Minibinder edits against an N-acetyltransferase domain-containing protein

Target sequence: MKIIIHKEEKKDYRIVEEITREAFWNLYIPGAMEHFIAHSIRKHPDYLPELSFVIELNGKIIGSIIYTKAKVVDSTGVEHPLISFGPVSILPEYHRQGFGRKLIEHSINEAKKLGYKAIIIGGFTYHYHPYGFVGSKKYNIAMPDGKFYTGIMVLPLYEGALDGISGTVHFSEAMYPDESVFAEYEATFPEKEKKVLPCQAEFETAVSELDTNSYE

Starting binder sequence: MFLRFRYDELSDEELEELFEEFKEHQKELIEIYEKEGDPPVEKLYLTEEEKRERFLEMMNMFPLFNFGEERN

The two are predicted to dock like this:
């Protein structure tokens, strides 16, 4: 068994999109759109190729993680650069074997080596707490609407990394691609059945859950 | 598909059409969860105004929930 993690290359882009489509299909909504996010990120100046990796098992790409620039804008309008990741994808047949953990841990270690301050993301707390992510409310970092969502989490990459940084988080516009061409893009993939599944209710409730933690 | 990445570029009529699709999706989810009895289904029993707020929050938040691996 040979596990290799390396930076994605342009020749990997389509296979990464195929893997992402499989990993997210019917997970949060009927169908999936995260492969279109991945497709669009590579065309955006916020794309961070030095932190975007694929994981191979015996020469087969089975997963990916993509990073983009993010920022916190404080109450005086000063912008504080951070980074974010997503999509994170593992092919369903390789789930619960530690591959997602290996990929995420590798990327965090590389971000530390490169001197980034912190990673800020959206997701389920049970996915990310094991890596040390904590609700962004701890650092007084809200979404632009002024709300603190349980699903918005941050990981400082060194002691004191977020000292003096608070305000609102702004993820890359690449996370919100123009879907006017999505149907044309989606048609380049095999047809797959869209289904309403129970996990979609978990997603729906999680995205709007507000963080009521006092953090002391 | 009732979600859009850039919902602020949509007309009120387009948003209303997507909101109706969202409500149909919610109704189907409620039926599934009532049969299974698994929480937190109570967060889906919302007033019309709460549903609309949830819908708009989902439009902004769904791109950020990007973990594609089965839950433990």
């Amino acid at each position: 068994m040979k596990i290799i993690i390396h930076k994605e290359e342009k020749k990997d882009y389509r296979i990464v999109e195929e893997i992402t489509r499989e990993a997210f299909w019917n997970l949060y909504i009927p169908g999936a759109m995260e492969h279109f996010i991945a497709h669009s990120i590579r065309k955006h100046p916020d794309y961070l190729p030095e932190l975007s990796f694929v994981i191979e098992l015996n020469g087969k790409i089975i997963g990916s993680i993509i990073y983009t620039k993010a920022k916190v804008v404080d109450s005086t309008g000063v912008e504080h650069p951070l980074i974010s990741f997503g999509p994170v994808s593992i092919l369903p047949e390789y789930h619960r074997q530690g591959f997602g953990r290996k990929l995420i841990e590798h990327s965090i270690n590389e971000a530390k080596k490169l001197g980034y301050k912190a990673i800020i993301i959206g997701g389920f707390t049970y996915h990310y707490h094991p890596y040390g992510f904590v609700g962004s409310k701890k650092y007084n970092i809200a979404m632009p609407d002024g709300k603190f969502y349980t699903g918005i989490m941050v990981l400082p990459l060194y002691e004191g990394a977020l000292d003096g940084i608070s305000g609102t988080v702004h993820f890359s516009e690449a996370m919100y691609p123009d879907e006017s061409v999505f149907a044309e893009y989606e048609a380049t993939f095999p047809e797959k059945e869209k289904k309403v599944l129970p996990c979609q209710a978990e997603f729906e409730t999680a995205v709007s859950e507000l963080d009521t933690n006092s953090y002391e | 598909m009732f979600l859009r990445f850039r919902y602020d570029e949509l007309s009120d009529e387009e948003l209303e059409e997507l909101f109706e699709e969202f409500k149909e999706h919610q109704k189907e989810l409620i039926e599934i969860y009532e049969k299974e009895g698994d929480p937190p289904v109570e967060k889906l029993y919302l007033t019309e105004e709460e549903k609309r707020e949830r819908f708009l929050e989902m439009m902004n938040m769904f791109p950020l929930f990007n973990f594609g691996e089965e839950r433990n």

All structures and binding effects described here are computed predictions, not measurements.

Trial 1. Q: With the starting binder as the baseline, what does Leu3→Val/Leu64→Ile do? Leu3 grazes target Ile29 and Glu179, while Leu64, in helix 3, rests against target Phe171. A: The pair is predicted to be very harmful, and the baseline stays. The variant cannot be placed reliably on the target, so contacts cannot show which edit is responsible.

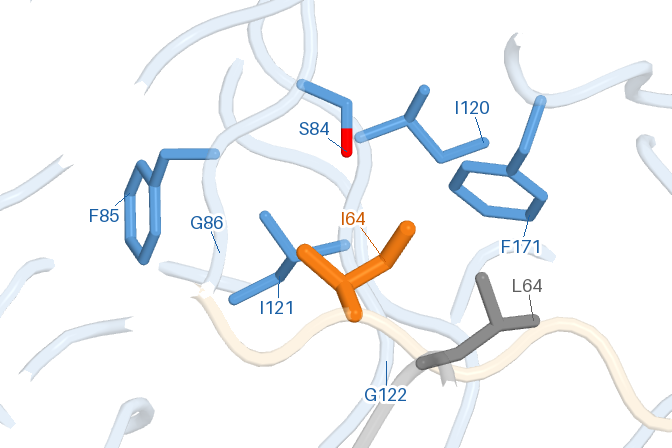
Leu64→Ile overlaid on the baseline pose near target Phe171, with the old side chain gray, the new one orange and target residues blue. Each close-up shows one of several predicted models, with close polar atoms joined by dashes; the text goes by what most predictions agree on, which may be fewer bonds.

Trial 2. Q: Binder loop residue Phe5 lies against target Met33, Ile37, Tyr176, Pro177 and Glu179. What follows from Phe5→Trp? A: This edit is predicted to diminish binding greatly and is dropped. Of those partners, tryptophan keeps only Tyr176, suggesting that its larger ring does not fit the site.

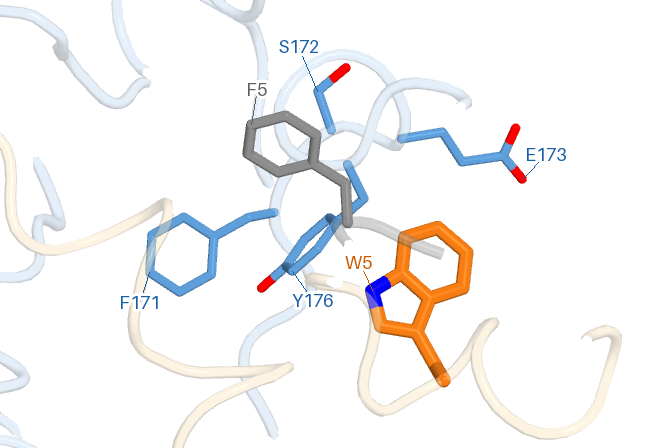
Phe5→Trp near target Phe171 and Tyr176, with the old binder overlaid on the new pose.

Trial 3. Q: In the binder's tail, Phe67 touches target Val88, Ile104, His127 and Tyr128, and its backbone hydrogen-bonds to Tyr28. How does Phe67→Asn fare? A: It is predicted to be very harmful and is not kept. No dependable pose emerges, but the short asparagine may fail to reach these neighbors.

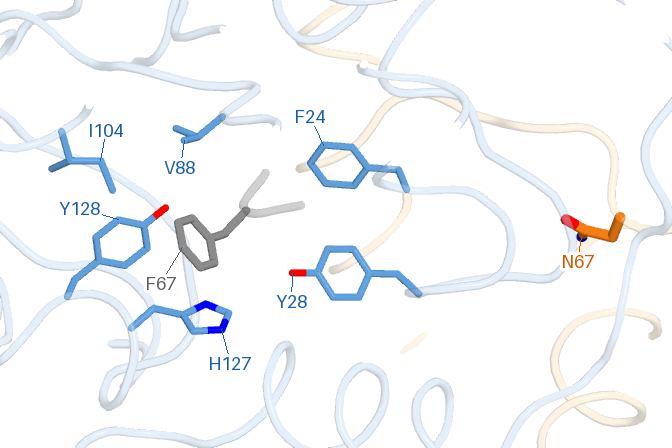
Phe67→Asn overlaid on the baseline pose among target Val88, Ile104, His127 and Tyr128.

Trial 4. Q: In binder helix 3, Met58 contacts target Phe203, Glu204 and Val207, and Leu64 contacts target Phe171. What about Met58→Val/Leu64→Ala? A: Together they are predicted to diminish binding sharply, leaving the baseline unchanged. The binder's placement is uncertain. Both shorter side chains could lose hydrophobic contact, but neither is tested alone.

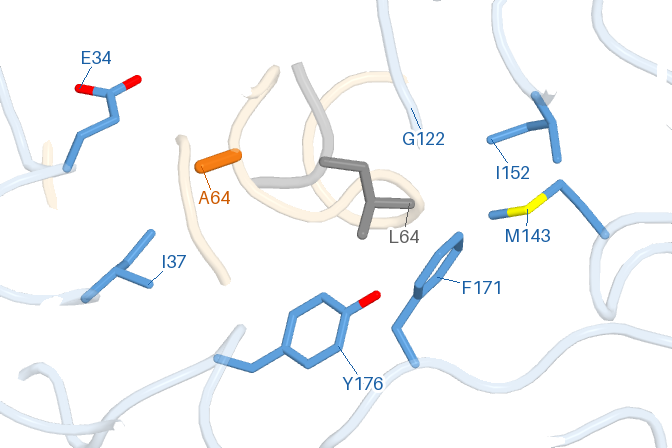
Leu64→Ala near target Ile152 and Phe171.

Trial 5. Q: What does Phe67→Gln do, replacing the ring that meets target Val88, Ile104, His127 and Tyr128? A: It is predicted to be harmless, though the baseline retains Phe67. Glutamine still touches target His127 and Tyr128 and keeps the backbone bond to Tyr28. Being a methylene longer than asparagine, it suggests that reach matters more here than aromaticity.

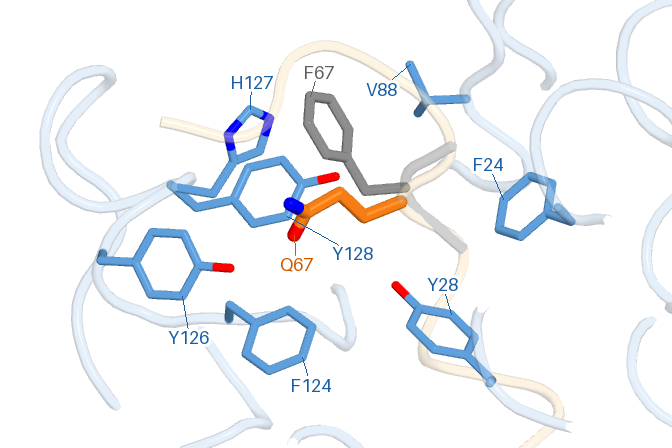
Phe67→Gln beside target Tyr28, His127 and Tyr128.

Trial 6. Q: Pro40, in binder helix 2, has no consistent target partner. What comes of Pro40→Arg? A: The edit is predicted to boost binding and joins the baseline. Arg40 forms a salt bridge with target Glu202, so charge pairing is a likely reason; removing proline may also suit the helix.

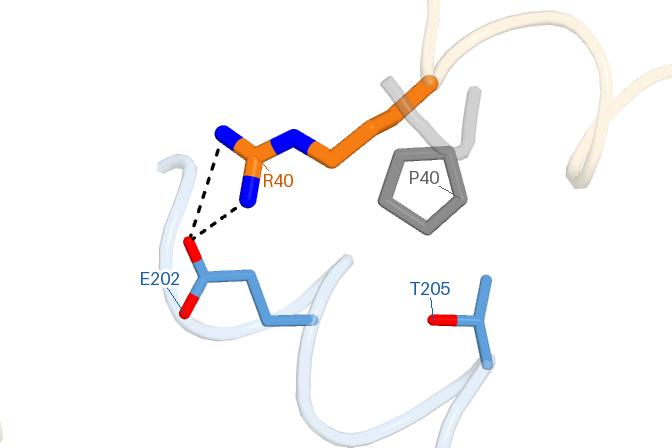
Pro40→Arg near target Glu202 and Thr205.

Trial 7. Q: Glu28, in binder helix 1, leans on target Val196. Does Glu28→Ser matter? A: The swap is predicted to be harmless but is not adopted. Serine also touches Val196, so this contact apparently needs neither length nor charge.

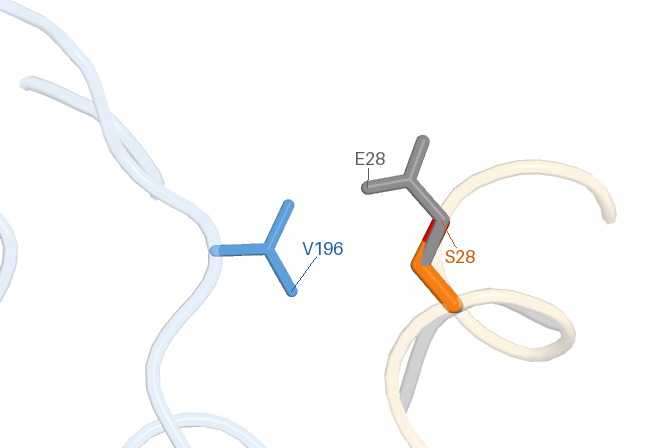
Glu28→Ser beside target Val196.

Trial 8. Q: Binder tail residue Glu70 hydrogen-bonds through its backbone to target His95. What does Glu70→Gly change? A: Predicted binding is about the same, and Glu70 stays. Glycine makes the same backbone bond, which probably explains why the side chain is dispensable.

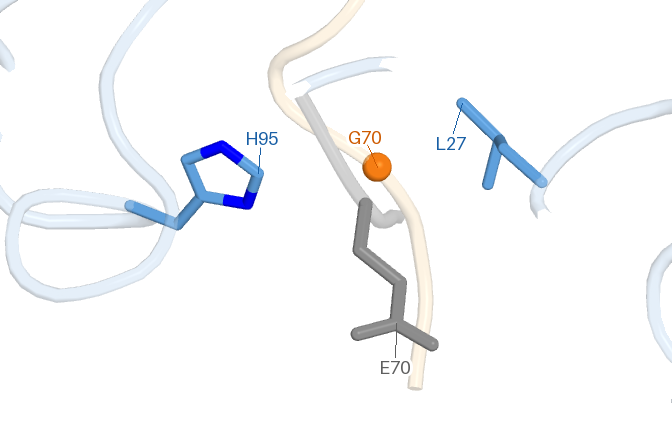
Glu70→Gly near target Leu27 and His95.

Trial 9. Q: The backbone of binder Gly68 hydrogen-bonds to target Val88, Ile90 and His95. How does Gly68→Lys fare? A: It is predicted to be very harmful and is discarded. The binder shifts, leaving Lys68 without a lasting target contact. Such a close backbone approach probably leaves no room for a long side chain.

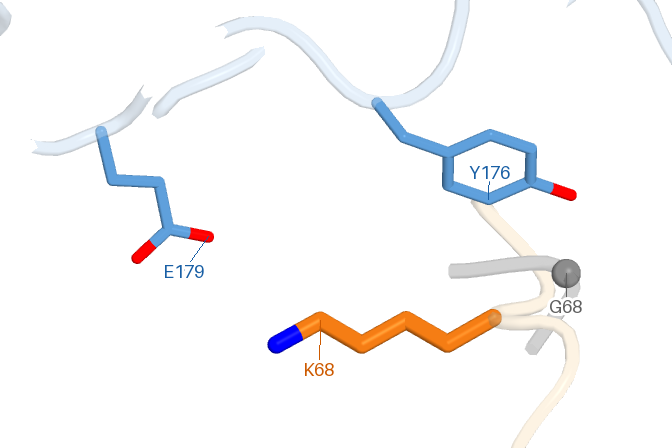
Gly68→Lys with target Tyr176 and Glu179, the old binder overlaid on the new pose.

Trial 10. Q: His25, in binder helix 1, touches target Pro30 and Val196 and hydrogen-bonds to Gln200; the binder's terminal Asn72 brushes target Arg96. What does His25→Ser/Asn72→Leu do? A: The pair is predicted to diminish binding, so the baseline stands. Ser25 loses histidine's contacts, while Leu72 remains marginal. That points toward position 25 without isolating it.

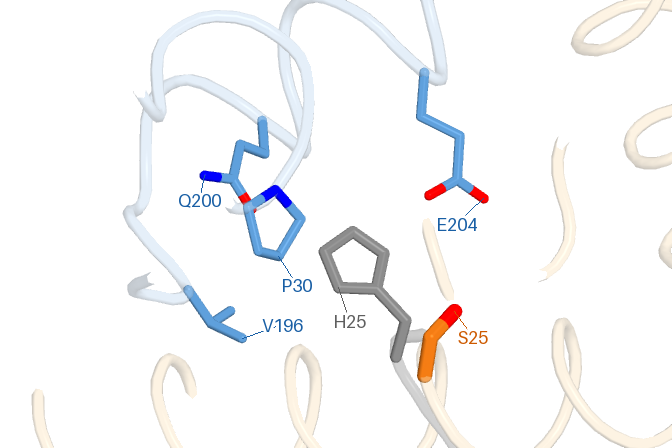
His25→Ser near target Pro30, Val196 and Gln200.

Trial 11. Q: Binder Tyr33, in helix 1, touches target Pro198 and Ala201 and hydrogen-bonds to the Pro198 backbone. Binder Phe62, in helix 3, meets target Ile29, Met33, Glu34 and Phe203. What about Tyr33→Leu/Phe62→Tyr? A: The combination is predicted to be helpful, and both edits enter the baseline. Leu33 touches only Pro198. Tyr62 keeps the ring's contacts and adds hydrogen bonds to target Glu34 and the Met33 backbone. Its hydroxyl plausibly contributes, although the edits are not tested separately.

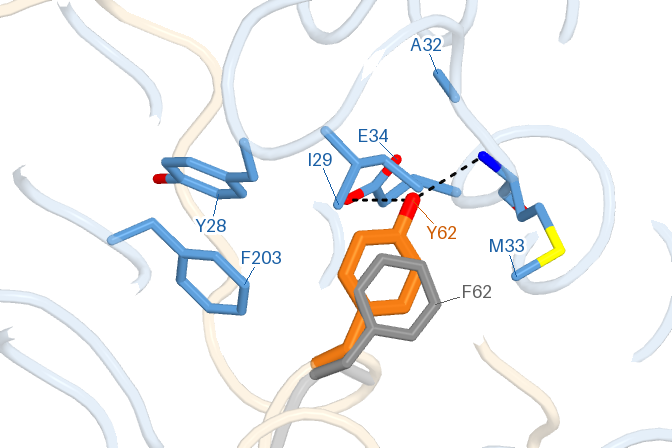
Phe62→Tyr among target Ile29, Met33, Glu34 and Phe203.

Trial 12. Q: Binder Glu28 contacts target Val196, while binder Glu69 lies against target His95 and hydrogen-bonds to the Arg96 backbone. What follows from Glu28→Gln/Glu69→Lys? A: These edits are predicted to diminish binding greatly, and neither is kept. The binder repositions, with Gln28 skimming target Glu209 and Lys69 meeting target Tyr176. Since position 28 tolerates serine, charge reversal near Arg96 is the likelier, unproven cause.

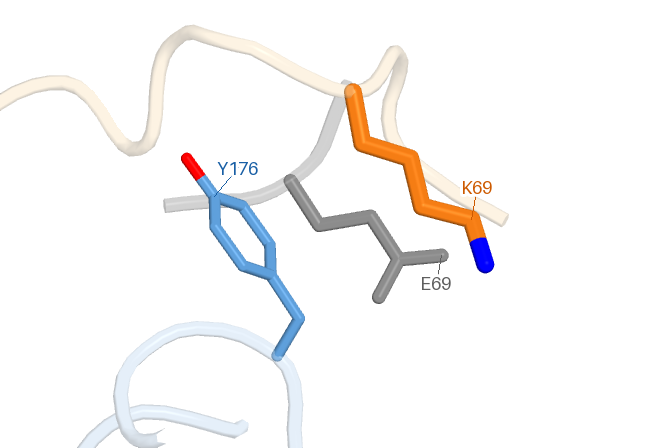
Glu69→Lys near target Tyr176, with the old binder overlaid on the new pose.

Trial 13. Q: Binder Leu33 touches target Pro198, and binder Glu70 now touches target Leu27. How does Leu33→Ile/Glu70→His compare? A: It is predicted to be harmless, and the baseline is unchanged. Ile33 adds target Ala201; His70 contacts target Ala23, Leu27 and His95 and hydrogen-bonds to the Ala23 and Trp25 backbones. The contacts do not explain why no gain follows.

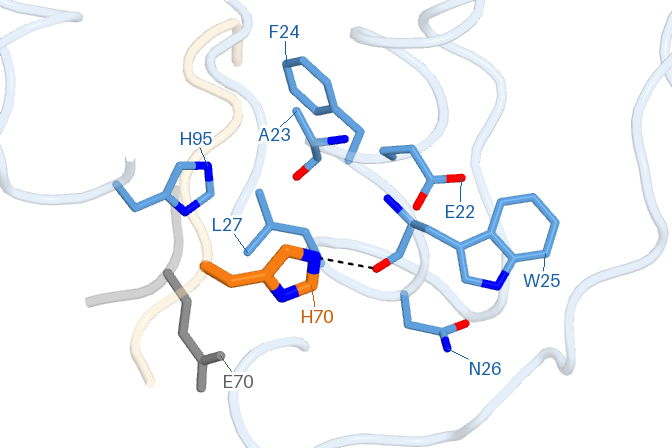
Glu70→His near target Ala23, Trp25, Leu27 and His95.

Trial 14. Q: Binder Leu33 meets target Pro198; Arg54, in binder helix 3, lies along target Glu204 and hydrogen-bonds to Ser208. What does Leu33→Pro/Arg54→Leu do? A: The pair is predicted to be very harmful and is set aside. No trustworthy pose results. Proline may disrupt helix 1, and leucine cannot make arginine's hydrogen bond, so either could be responsible.

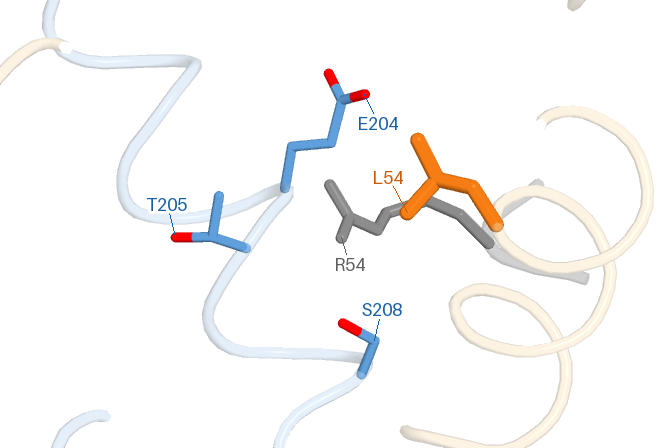
Arg54→Leu overlaid on the baseline pose near target Glu204 and Ser208.

Trial 15. Q: What about Arg54→Asp alone, at the same binder position facing target Glu204 and Ser208? A: It is predicted to diminish binding severely, so Arg54 stays. Aspartate scarcely reaches Glu204 and loses the Ser208 bond. A short acidic side chain probably suits this acidic neighbor poorly.

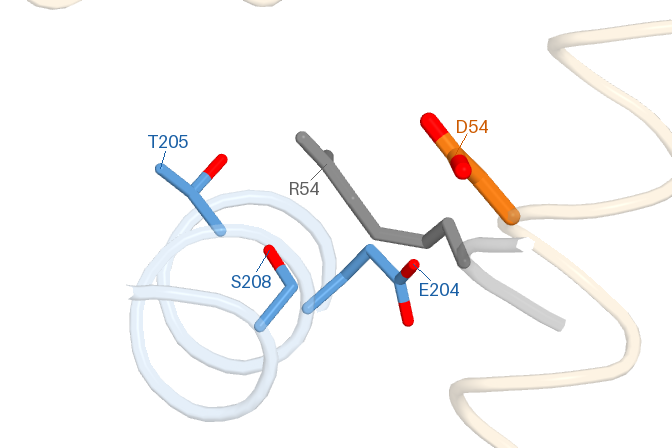
Arg54→Asp beside target Glu204, Thr205 and Ser208.

Trial 16. Q: Asn60, in binder helix 3, hydrogen-bonds through its backbone to target Tyr176. What comes of Asn60→Lys? A: This edit is predicted to boost binding and is carried forward. Lys60 keeps that bond, touches target Met143 and forms a salt bridge with Asp145. Its long, positively tipped chain seems to suit both neighbors.

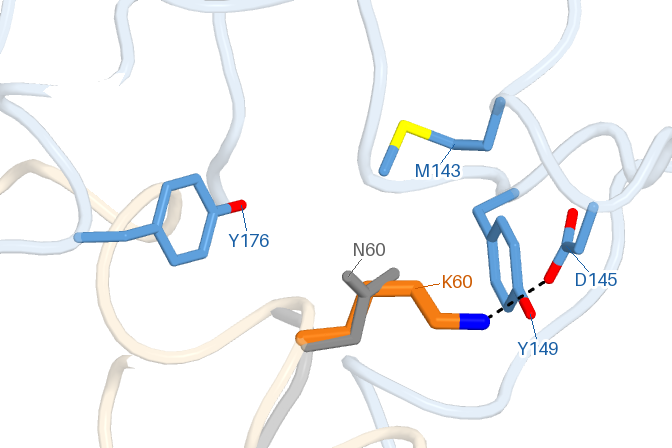
Asn60→Lys near target Met143, Asp145 and Tyr176.

Trial 17. Q: Glu57, in binder helix 3, rests against target Tyr149 and Ser208. How does Glu57→Ile fare? A: The change is predicted to be harmless, and the baseline keeps Glu57. Isoleucine touches the same residues, suggesting that charge is unnecessary here.

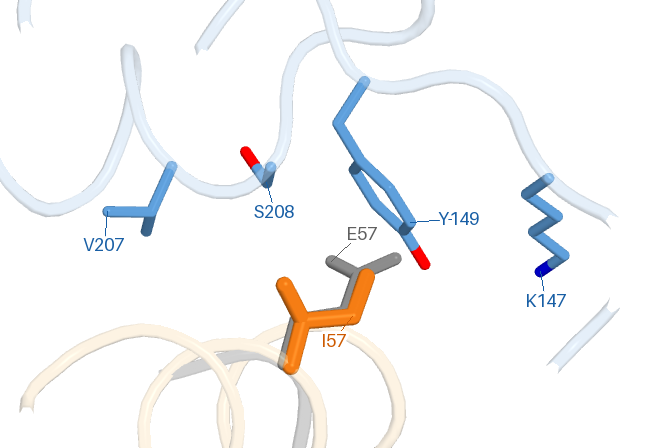
Glu57→Ile near target Tyr149 and Ser208.

The best design overall carries Tyr33→Leu/Pro40→Arg/Asn60→Lys/Phe62→Tyr and is predicted to bind far better than the start.

Final binder sequence: MFLRFRYDELSDEELEELFEEFKEHQKELIEILEKEGDPRVEKLYLTEEEKRERFLEMMKMYPLFNFGEERN

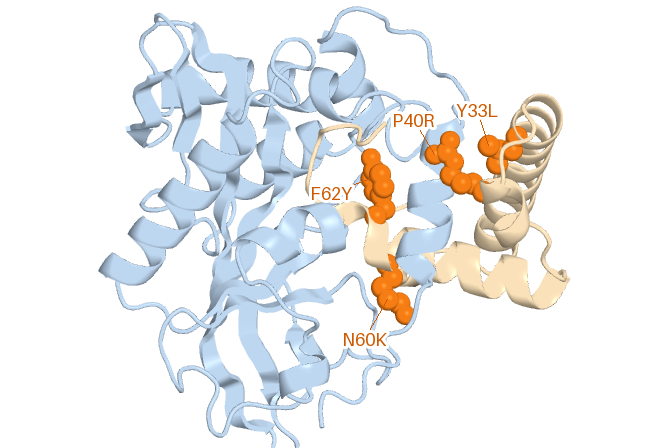
The final complex, with the target pale blue, the binder pale orange and side chains that differ from the start as orange spheres.

For this target, the predictions favor closely fitted hydrophobic side chains bordered by complementary charges. On the binder, that means phenylalanine at 5 and, alongside Leu33, tyrosine at 62, where a hydroxyl can reach target Glu34. Binder Met58, Leu64 and Phe65 supply further hydrophobic contact, although the first two are edited only in pairs and Phe65 is untested. Position 67 seems to need enough reach for target His127 and Tyr128, which phenylalanine or glutamine provides.

Positive side chains are favored at binder 54, by target Glu204, at 60, by target Asp145, and at 40, although Arg40 touches target Pro198 rather than Glu202 in the final model. The predictions also favor keeping binder Gly68 and, less certainly, His25 and Glu69, while positions 28, 57 and 70 tolerate some variation. They argue against tryptophan at 5, aspartate at 54, asparagine at 67 and lysine at 68, and suggest caution with proline in helix 1.